Mutating a nanobody against a DUF3887 domain-containing protein

The surface covered by the nanobody lay on a DUF3887 domain-containing protein from Prevotellaceae. It took in one face of a helix, the loop leading into it, neighboring strands and the end of the chain, and it mixed hydrophobic side chains with charged groups and exposed backbone. All structures and binding effects described here were computed, not measured.

Target sequence: MKKSIFLSSVFLSLLLISCGQKHDAEKLISNFLDNNLVDNDIREKTFSDIDSTFYINDSIVNAMRTNARTNRLVKKEAQYGTEKVSGKLLFMSVKYRKNDGTMQKFTFYMDPELEEIVAFKQDAI

Starting nanobody sequence: QVQLQESGGGLVQAGGSLRLSCAASGSISENGIMTWYRQAPGKQREWVATMLSELSIYYASSVEGRFTLSRDNAKNTVYLQMNSLKPEDTAVYYCNLIQGRSRYWGQGTQVTVSS

In silico complex, binder last:
């Protein structure tokens, strides 16, 4: 009886964590876009599901950060989390329309606790 | 399961050019990350260039201005154009794809630049 109640509570908690995780990731990405993108007049964002990877290393993170700065996607003072990748990253794509009607797509990489944006990259539509 | 195959390596004199190909057996997604690495005998593997997406390409400082990445979507192939080759560019060149939750490596192609 107590074991059954515990298992039901664990399953419910996992479902709530999953829903909250996607929502937290969307909020983290939206705040980053608002604060750090050069062209941040953004309308009607559409987010992918959240996923994870173990294969994004420090060199790839540095490449993404350098590319975003070199291509003037982000402000000079843009703030990222740590460059040091401890293995797992979470990722989610966002697609949105700018006021001029053009579409943008980015994939964002975040720490597993969804505290910081680690890096992002521009993708083709 | 994607398989990667490098080709286009060979022997060339210093100052010459080569074009390497990395052909994927399946589709490369729009958020796939394609990277070239190289490894000279007795040295650690060195990052050369990354195509973060079709729109975002980044090079190691040692090759910037001499090497160019490009992509042919119809053929699921990424190219590394190598110009102004130096003896220091001699290595086995490997392509790597990170796509979704997965990572794939090619078997490598030898590039030898004689002085």
């Amino acid at each position: 009886m107590k074991k059954s109640i515990f298992l039901s509570s664990v399953f419910l908690s996992l479902l709530l964590i999953s829903c909250g995780q996607k929502h937290d990731a969307e909020k983290l990405i939206s705040n980053f876009l608002d604060n750090n993108l050069v062209d941040n007049d953004i309308r009607e964002k559409t987010f992918s599901d959240i996923d994870s990877t173990f294969y994004i290393n420090d060199s790839i993170v540095n490449a993404m950060r350098t590319n975003a700065r070199t291509n003037r996607l982000v402000k000079k003072e843009a703030q990222y989390g740590t460059e040091k990748v401890s293995g797992k990253l979470l990722f989610m794509s966002v697609k949105y329309r700018k006021n001029d009607g053009t579409m943008q797509k980015f994939t964002f990489y975040m720490d597993p606790e969804l505290e910081e944006i680690v890096a992002f990259k521009q993708d083709a539509i | 399961q994607v398989q990667l195959q490098e080709s286009g390596g060979g022997l060339v004199q210093a100052g010459g050019s080569l074009r390497l190909s990395c052909a994927a057996s399946g589709s490369i997604s729009e958020n796939g990350i394609m990277t070239w690495y190289r490894q000279a005998p007795g040295k650690q593997r060195e990052w050369v260039a990354t195509m973060l997406s079709e729109l975002s390409i980044y090079y190691a400082s040692s090759v910037e201005g001499r090497f160019t990445l490009s992509r042919d979507n119809a053929k699921n192939t990424v190219y590394l154009q190598m110009n102004s080759l130096k003896p220091e560019d001699t290595a086995v060149y490997y392509c790597n794809l990170i796509q979704g939750r997965s990572r794939y490596w090619g078997q490598g192609t030898q590039v030898t630049v004689s002085s």

Residues are numbered sequentially along each chain, not by an antibody scheme. In the starting model, the binder's CDR1 met target K105 and K121, its CDR2 lay between the target helix and K121–Q122, and its CDR3 reached target D51, Y55 and I56. Each trial mutated the best design up to that point, called the parent sequence.

Trial 1. L55I, in CDR2, was predicted to improve binding to the target. The leucine had packed only against target Q122, whereas isoleucine also reached D123 and A124. Its branch, closer to the backbone, probably suited this terminal stretch better. The gain came despite the loss of binder N31's hydrogen bond to target K121, and of the contacts of binder L52 and S56 with the target helix at A63 and N67. L55I was carried forward.

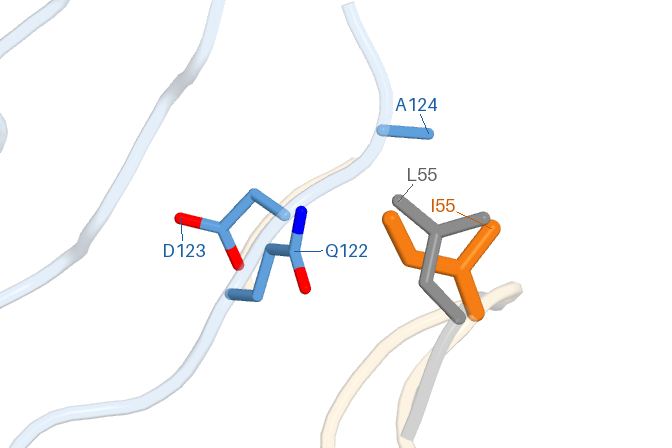
L55I beside target Q122, D123 and A124, with the old side chain gray, the new one orange and target residues blue. Throughout, dashed lines are the polar contacts of just the one model drawn; the text goes by what most predictions agree on, which may be fewer bonds.

Trial 2. The modeled complex suggested that R103M, in CDR3, left binding about the same. Methionine packed against target Y55 as arginine had, while binder R101 lost a hydrogen bond to target S52. The positive charge at 103 thus appeared dispensable, but removing it earned nothing, and the parent sequence stayed.

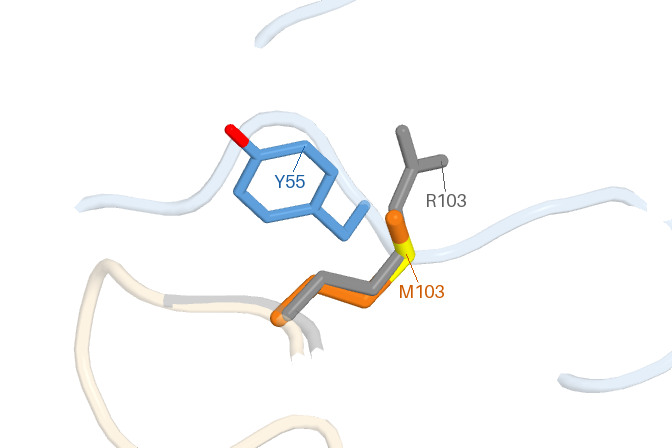
R103M beside target Y55.

Trial 3. R103E gave a predicted improvement on the parent sequence. Glutamate also packed against target Y55, and binder R101 again lost its bond to target S52, so the contacts did not distinguish it from methionine. The negative charge may have helped, perhaps by balancing the binder's nearby R101. R103E was kept.

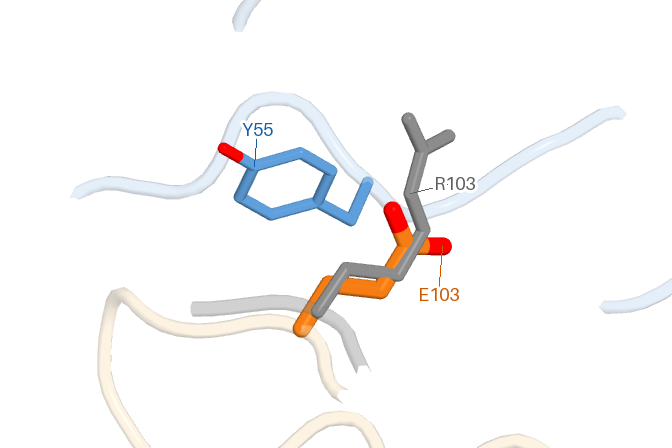
R103E beside target Y55.

Trial 4. E103P was predicted to impair binding severely. Proline still touched target Y55, so no missing contact explained the fall. It removed the charge, but uncharged methionine had been tolerated. More likely its ring, which restricts the backbone and eliminates an amide hydrogen, strained CDR3. The mutation was dropped.

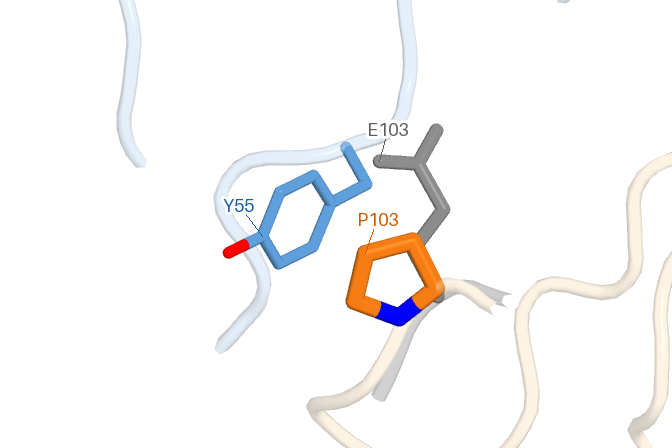
E103P beside target Y55.

Trial 5. In the model, I98N in CDR3 loosened binding greatly. Isoleucine had packed against target Y55 and I56, but asparagine held only Y55, and the nanobody shifted on the target. Binder I33 left target K121, and binder L52 lost target N67 and its backbone bond to K121. New contacts with target I60, M64 and K121 did not compensate. A polar amide seemed a poor partner for this hydrophobic patch, and I98 was retained.

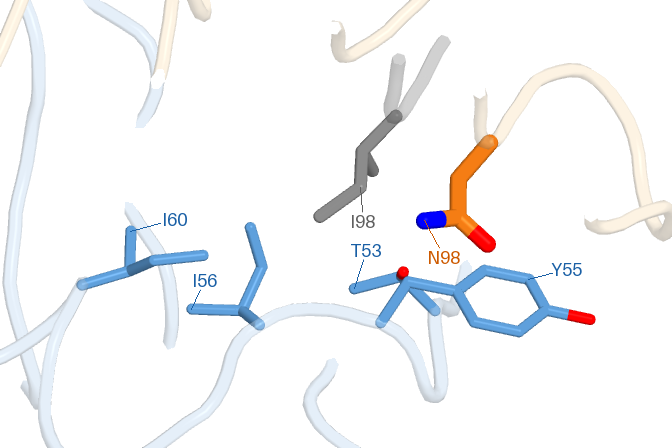
I98N among target T53, Y55, I56 and I60.

Trial 6. S56Q, in CDR2, brought no real change in computed binding. Glutamine preserved serine's hydrogen bond to the backbone of target Q122 and added packing against N67, K121 and Q122. The cost of ordering a longer, flexible side chain may have cancelled the extra contact. The parent sequence stood.

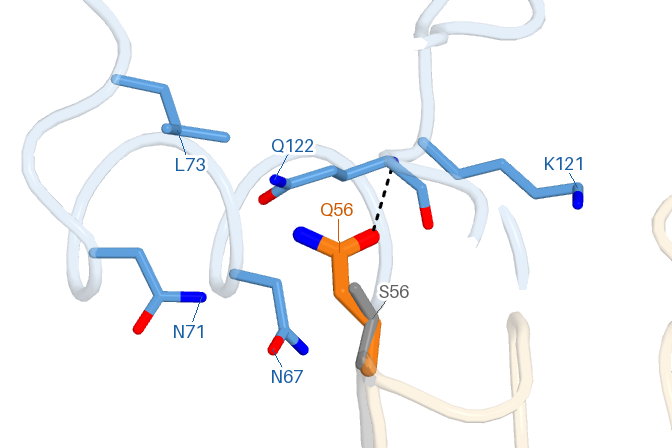
S56Q near target N67, K121 and Q122.

Trial 7. I55V had little effect on predicted binding. Valine, one carbon smaller, covered the same target residues, Q122, D123 and A124. Both side chains branch at the beta carbon, unlike the original leucine, which suggested that shape mattered more here than size. Isoleucine remained.

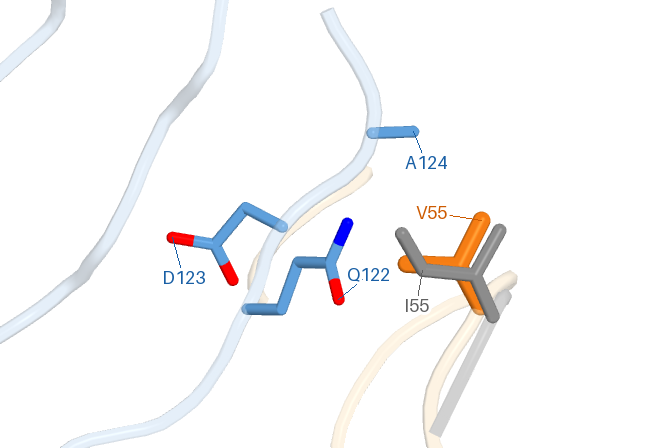
I55V beside target Q122, D123 and A124.

Trial 8. The modeled complex suggested that I33Y+G100P, in CDR1 and CDR3, weakened binding sharply. Residue 33 traded target K121 for I56, while binder I98 lost its own hold on I56, as though the tyrosine had displaced it. Where glycine had only grazed the target, P100 made a backbone hydrogen bond to T53, and CDR2's contacts along the target helix rearranged. Either the added bulk or the stiffened loop could have been responsible. Both mutations were discarded.

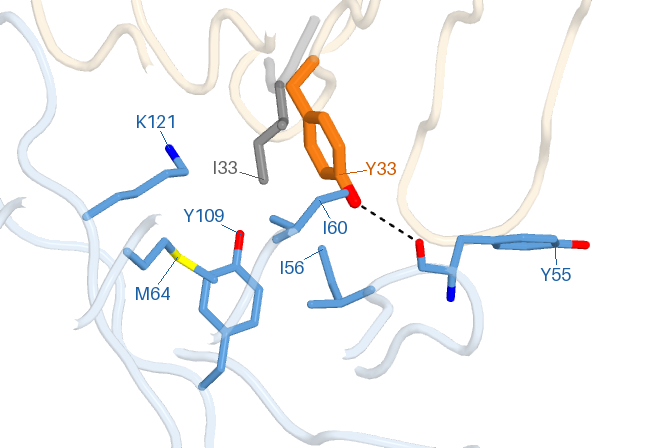
I33Y near target I56, I60, M64 and K121.

Trial 9. L52V+G100D, in CDR2 and CDR3, was a large predicted regression. Valine kept target M64 and K121, including the backbone bond, but no longer reached N67. Aspartate found no stable partner. Binder S56 switched from target Q122 to N67, binder I55 left target D123, and binder I98 again lost target I56. A shortened side chain and an unpaired charge were both plausible causes, and neither mutation was kept.

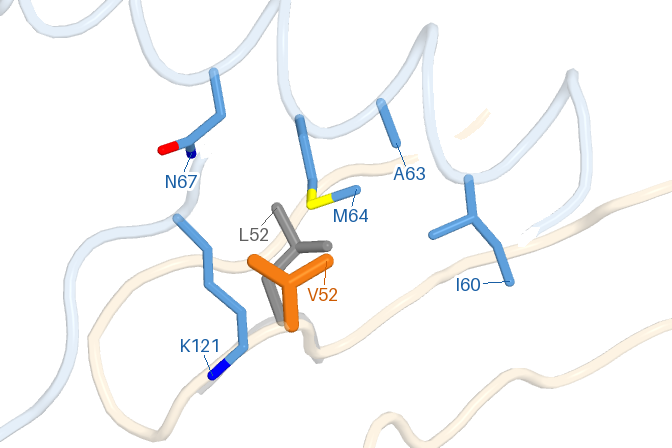
L52V near target M64, N67 and K121.

Trial 10. I57M+Y58V, both in CDR2, was predicted to strengthen binding. Methionine, like isoleucine, only brushed target N67. Valine kept the tyrosine's contacts with target A63 and T66 and added N67. Elsewhere, binder T35 came against target I60, while binder R101 lost its packing on target D51. The nanobody may have settled differently against the helix, though the gain could not be assigned to either mutation. The pair entered the parent sequence.

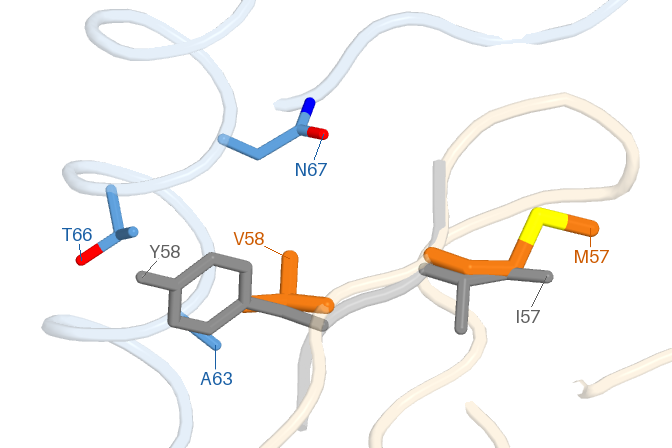
Y58V and I57M beside target A63, T66 and N67.

Trial 11. According to the model, T35A in CDR1 loosened binding markedly. Threonine had packed against target I60, and alanine made no lasting contact. The losses spread to all three binder loops: I33 left target I60, V58 left target T66, and I98 left target I56. This suggested that threonine supported the surrounding binding surface as well as touching the target. T35 stayed.

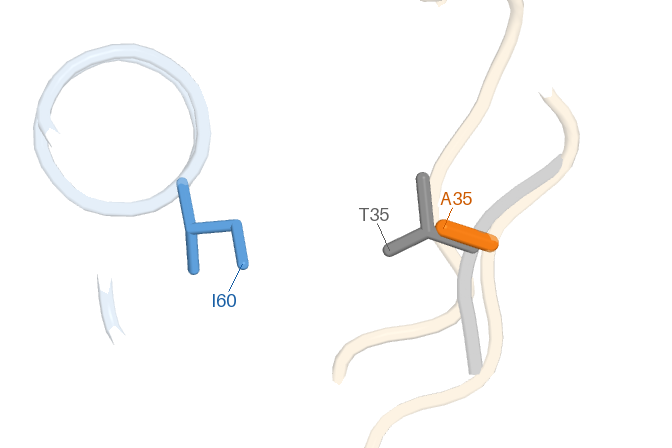
T35A beside target I60.

Trial 12. I55W+G100L, in CDR2 and CDR3, left computed binding roughly level with the parent sequence. Tryptophan gave up all steady contact with target Q122–A124, and leucine, like glycine, only skimmed target T53 and F91. Binder L52 lost target K121, and binder E30 exchanged its salt bridge to target K105 for packing on A124. Meanwhile binder N31 engaged target K121 and D123, so CDR1 may have made up for what CDR2 surrendered. The pair was not adopted.

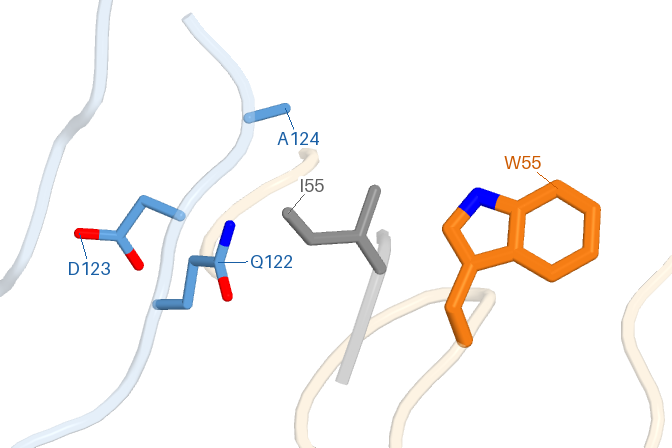
I55W near target Q122, D123 and A124.

Trial 13. S56E+I98N, in CDR2 and CDR3, was predicted to impair binding heavily. Glutamate kept the bond to the target Q122 backbone, added one to N67 and packed against K121 and Q122. Asparagine bonded to target T53 but again lost I56, while binder I33 and T35 left target I60 and binder L52 left target N67. Because I98N alone had done similar harm in trial 5, it was the likelier cause. The new hydrogen bonds did not rescue the design, which was set aside.

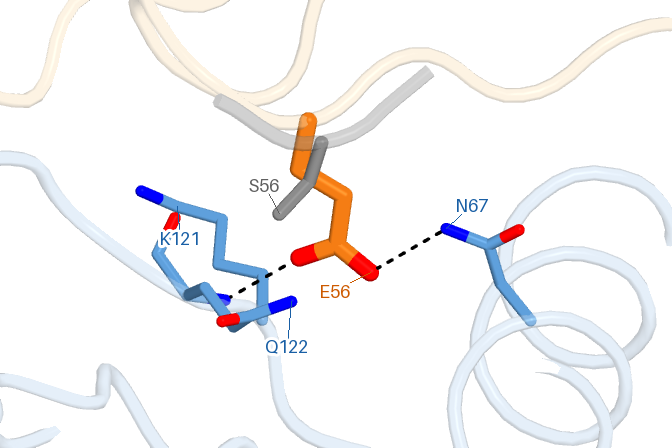
S56E near target N67, K121 and Q122.

Trial 14. The modeled complex suggested that E30P+M34V, both in CDR1, tightened binding. Proline gave up the salt bridge to target K105 and only grazed A124, and neither residue at 34 held a target contact. The benefit seemed indirect: binder N31 now packed against target D123 and hydrogen-bonded to K121 and the A124 backbone. Either mutation might have shaped the loop to present N31. Binder T35 lost target I60, so that contact was apparently not essential in itself. Both mutations were carried forward.

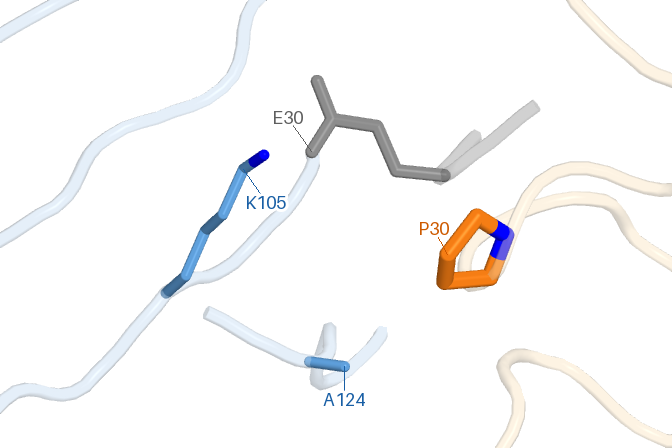
E30P with target K105 and A124.

Trial 15. S53T+I98K, in CDR2 and CDR3, fell far below the parent sequence in predicted binding. Threonine preserved the bond to the target Q122 backbone and added packing on K121 and D123. Lysine kept target Y55 but exchanged I56 for I60. The binder's framework residues Y37 and W47 lost target N57 and A63, respectively, and its E54 lost target A124. A charge at the hydrophobic patch was the probable fault, although S53T was not tested alone. Neither was retained.

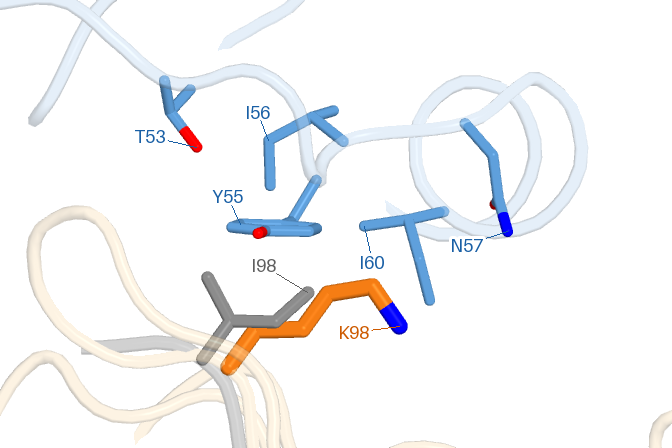
I98K among target Y55, I56, N57 and I60.

Trial 16. S53K+E103W, in CDR2 and CDR3, was predicted to weaken binding. Lysine packed against target Q122 but lost serine's bond to its backbone. Binder L52 let go of target K121 and binder W47 of target A63, although binder N31 gained packing on target A124. Tryptophan touched target Y55, like every residue tried at 103, but removed the apparently helpful negative charge. Both mutations may have contributed, and both were dropped.

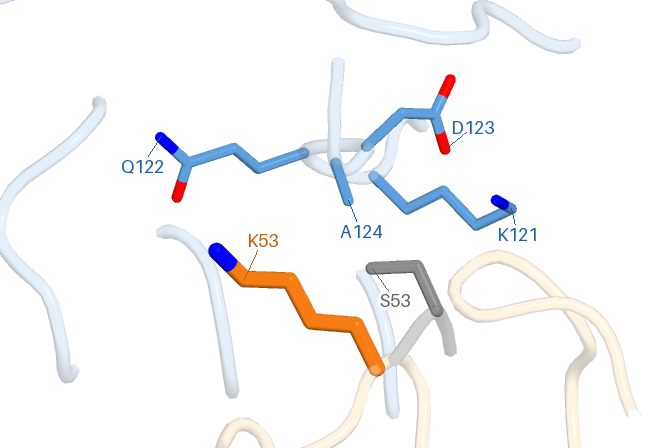
S53K near target K121, Q122, D123 and A124.

Trial 17. In the model, V58Y, which restored the original CDR2 residue, did not appreciably change binding. Both side chains packed against target A63 and T66, and binder L52 replaced binder W47 against A63. Valine therefore seemed unnecessary in this background, hinting that I57M had contributed in trial 10. The parent sequence kept V58.

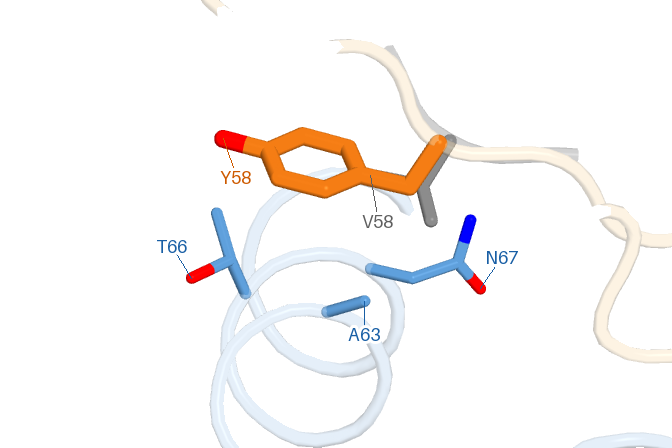
V58Y beside target A63, T66 and N67.

Trial 18. N31W, in CDR1, was a regression in predicted binding. Tryptophan kept the backbone bond to target K121 and the packing on D123, but lost asparagine's hydrogen bond to the A124 backbone. Binder E54 also left target A124. A small amide appeared to suit the end of the target chain better than a bulky ring, and N31 was retained.

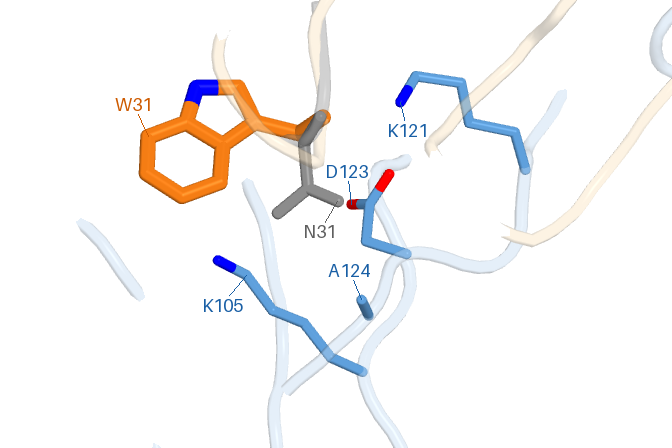
N31W near target K121, D123 and A124.

The best design was that of trial 14, carrying E30P+M34V+L55I+I57M+Y58V+R103E. It was predicted to bind far better than the starting nanobody, and its interface was modeled with confidence.

Final nanobody sequence: QVQLQESGGGLVQAGGSLRLSCAASGSISPNGIVTWYRQAPGKQREWVATMLSEISMVYASSVEGRFTLSRDNAKNTVYLQMNSLKPEDTAVYYCNLIQGRSEYWGQGTQVTVSS

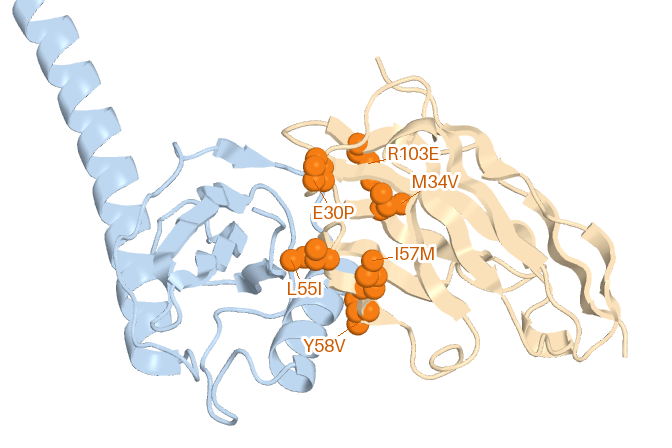
The final complex, with the target pale blue, the binder pale orange and side chains that differ from the start shown as orange spheres.

The predictions favored a binder that held three parts of this target. At target Y55 and I56, they favored hydrophobic isoleucine at binder position 98, and every design that lost its contact with I56 fared far worse. Nearby, glutamate did best at binder 103, and binder R101 formed a salt bridge with target D51. Along target K121–A124, they favored small hydrogen-bonding residues at binder 31 and 53, with beta-branched isoleucine or valine at 55. Against the target helix, binder L52 bridged M64 and N67 to K121, binder 58 could be valine or tyrosine, and binder 56 accepted serine or glutamine. Binder T35 and the framework residues Y37 and W47 appeared to support this face.

The predictions argued against asparagine or lysine at binder 98, proline at 103, alanine at 35 and tryptophan at 31. I33Y, L52V, S53K and proline or aspartate at 100 were suspect, though tested only in pairs. The salt bridge to target K105 appeared expendable, and added contacts alone were no reliable sign of better predicted binding.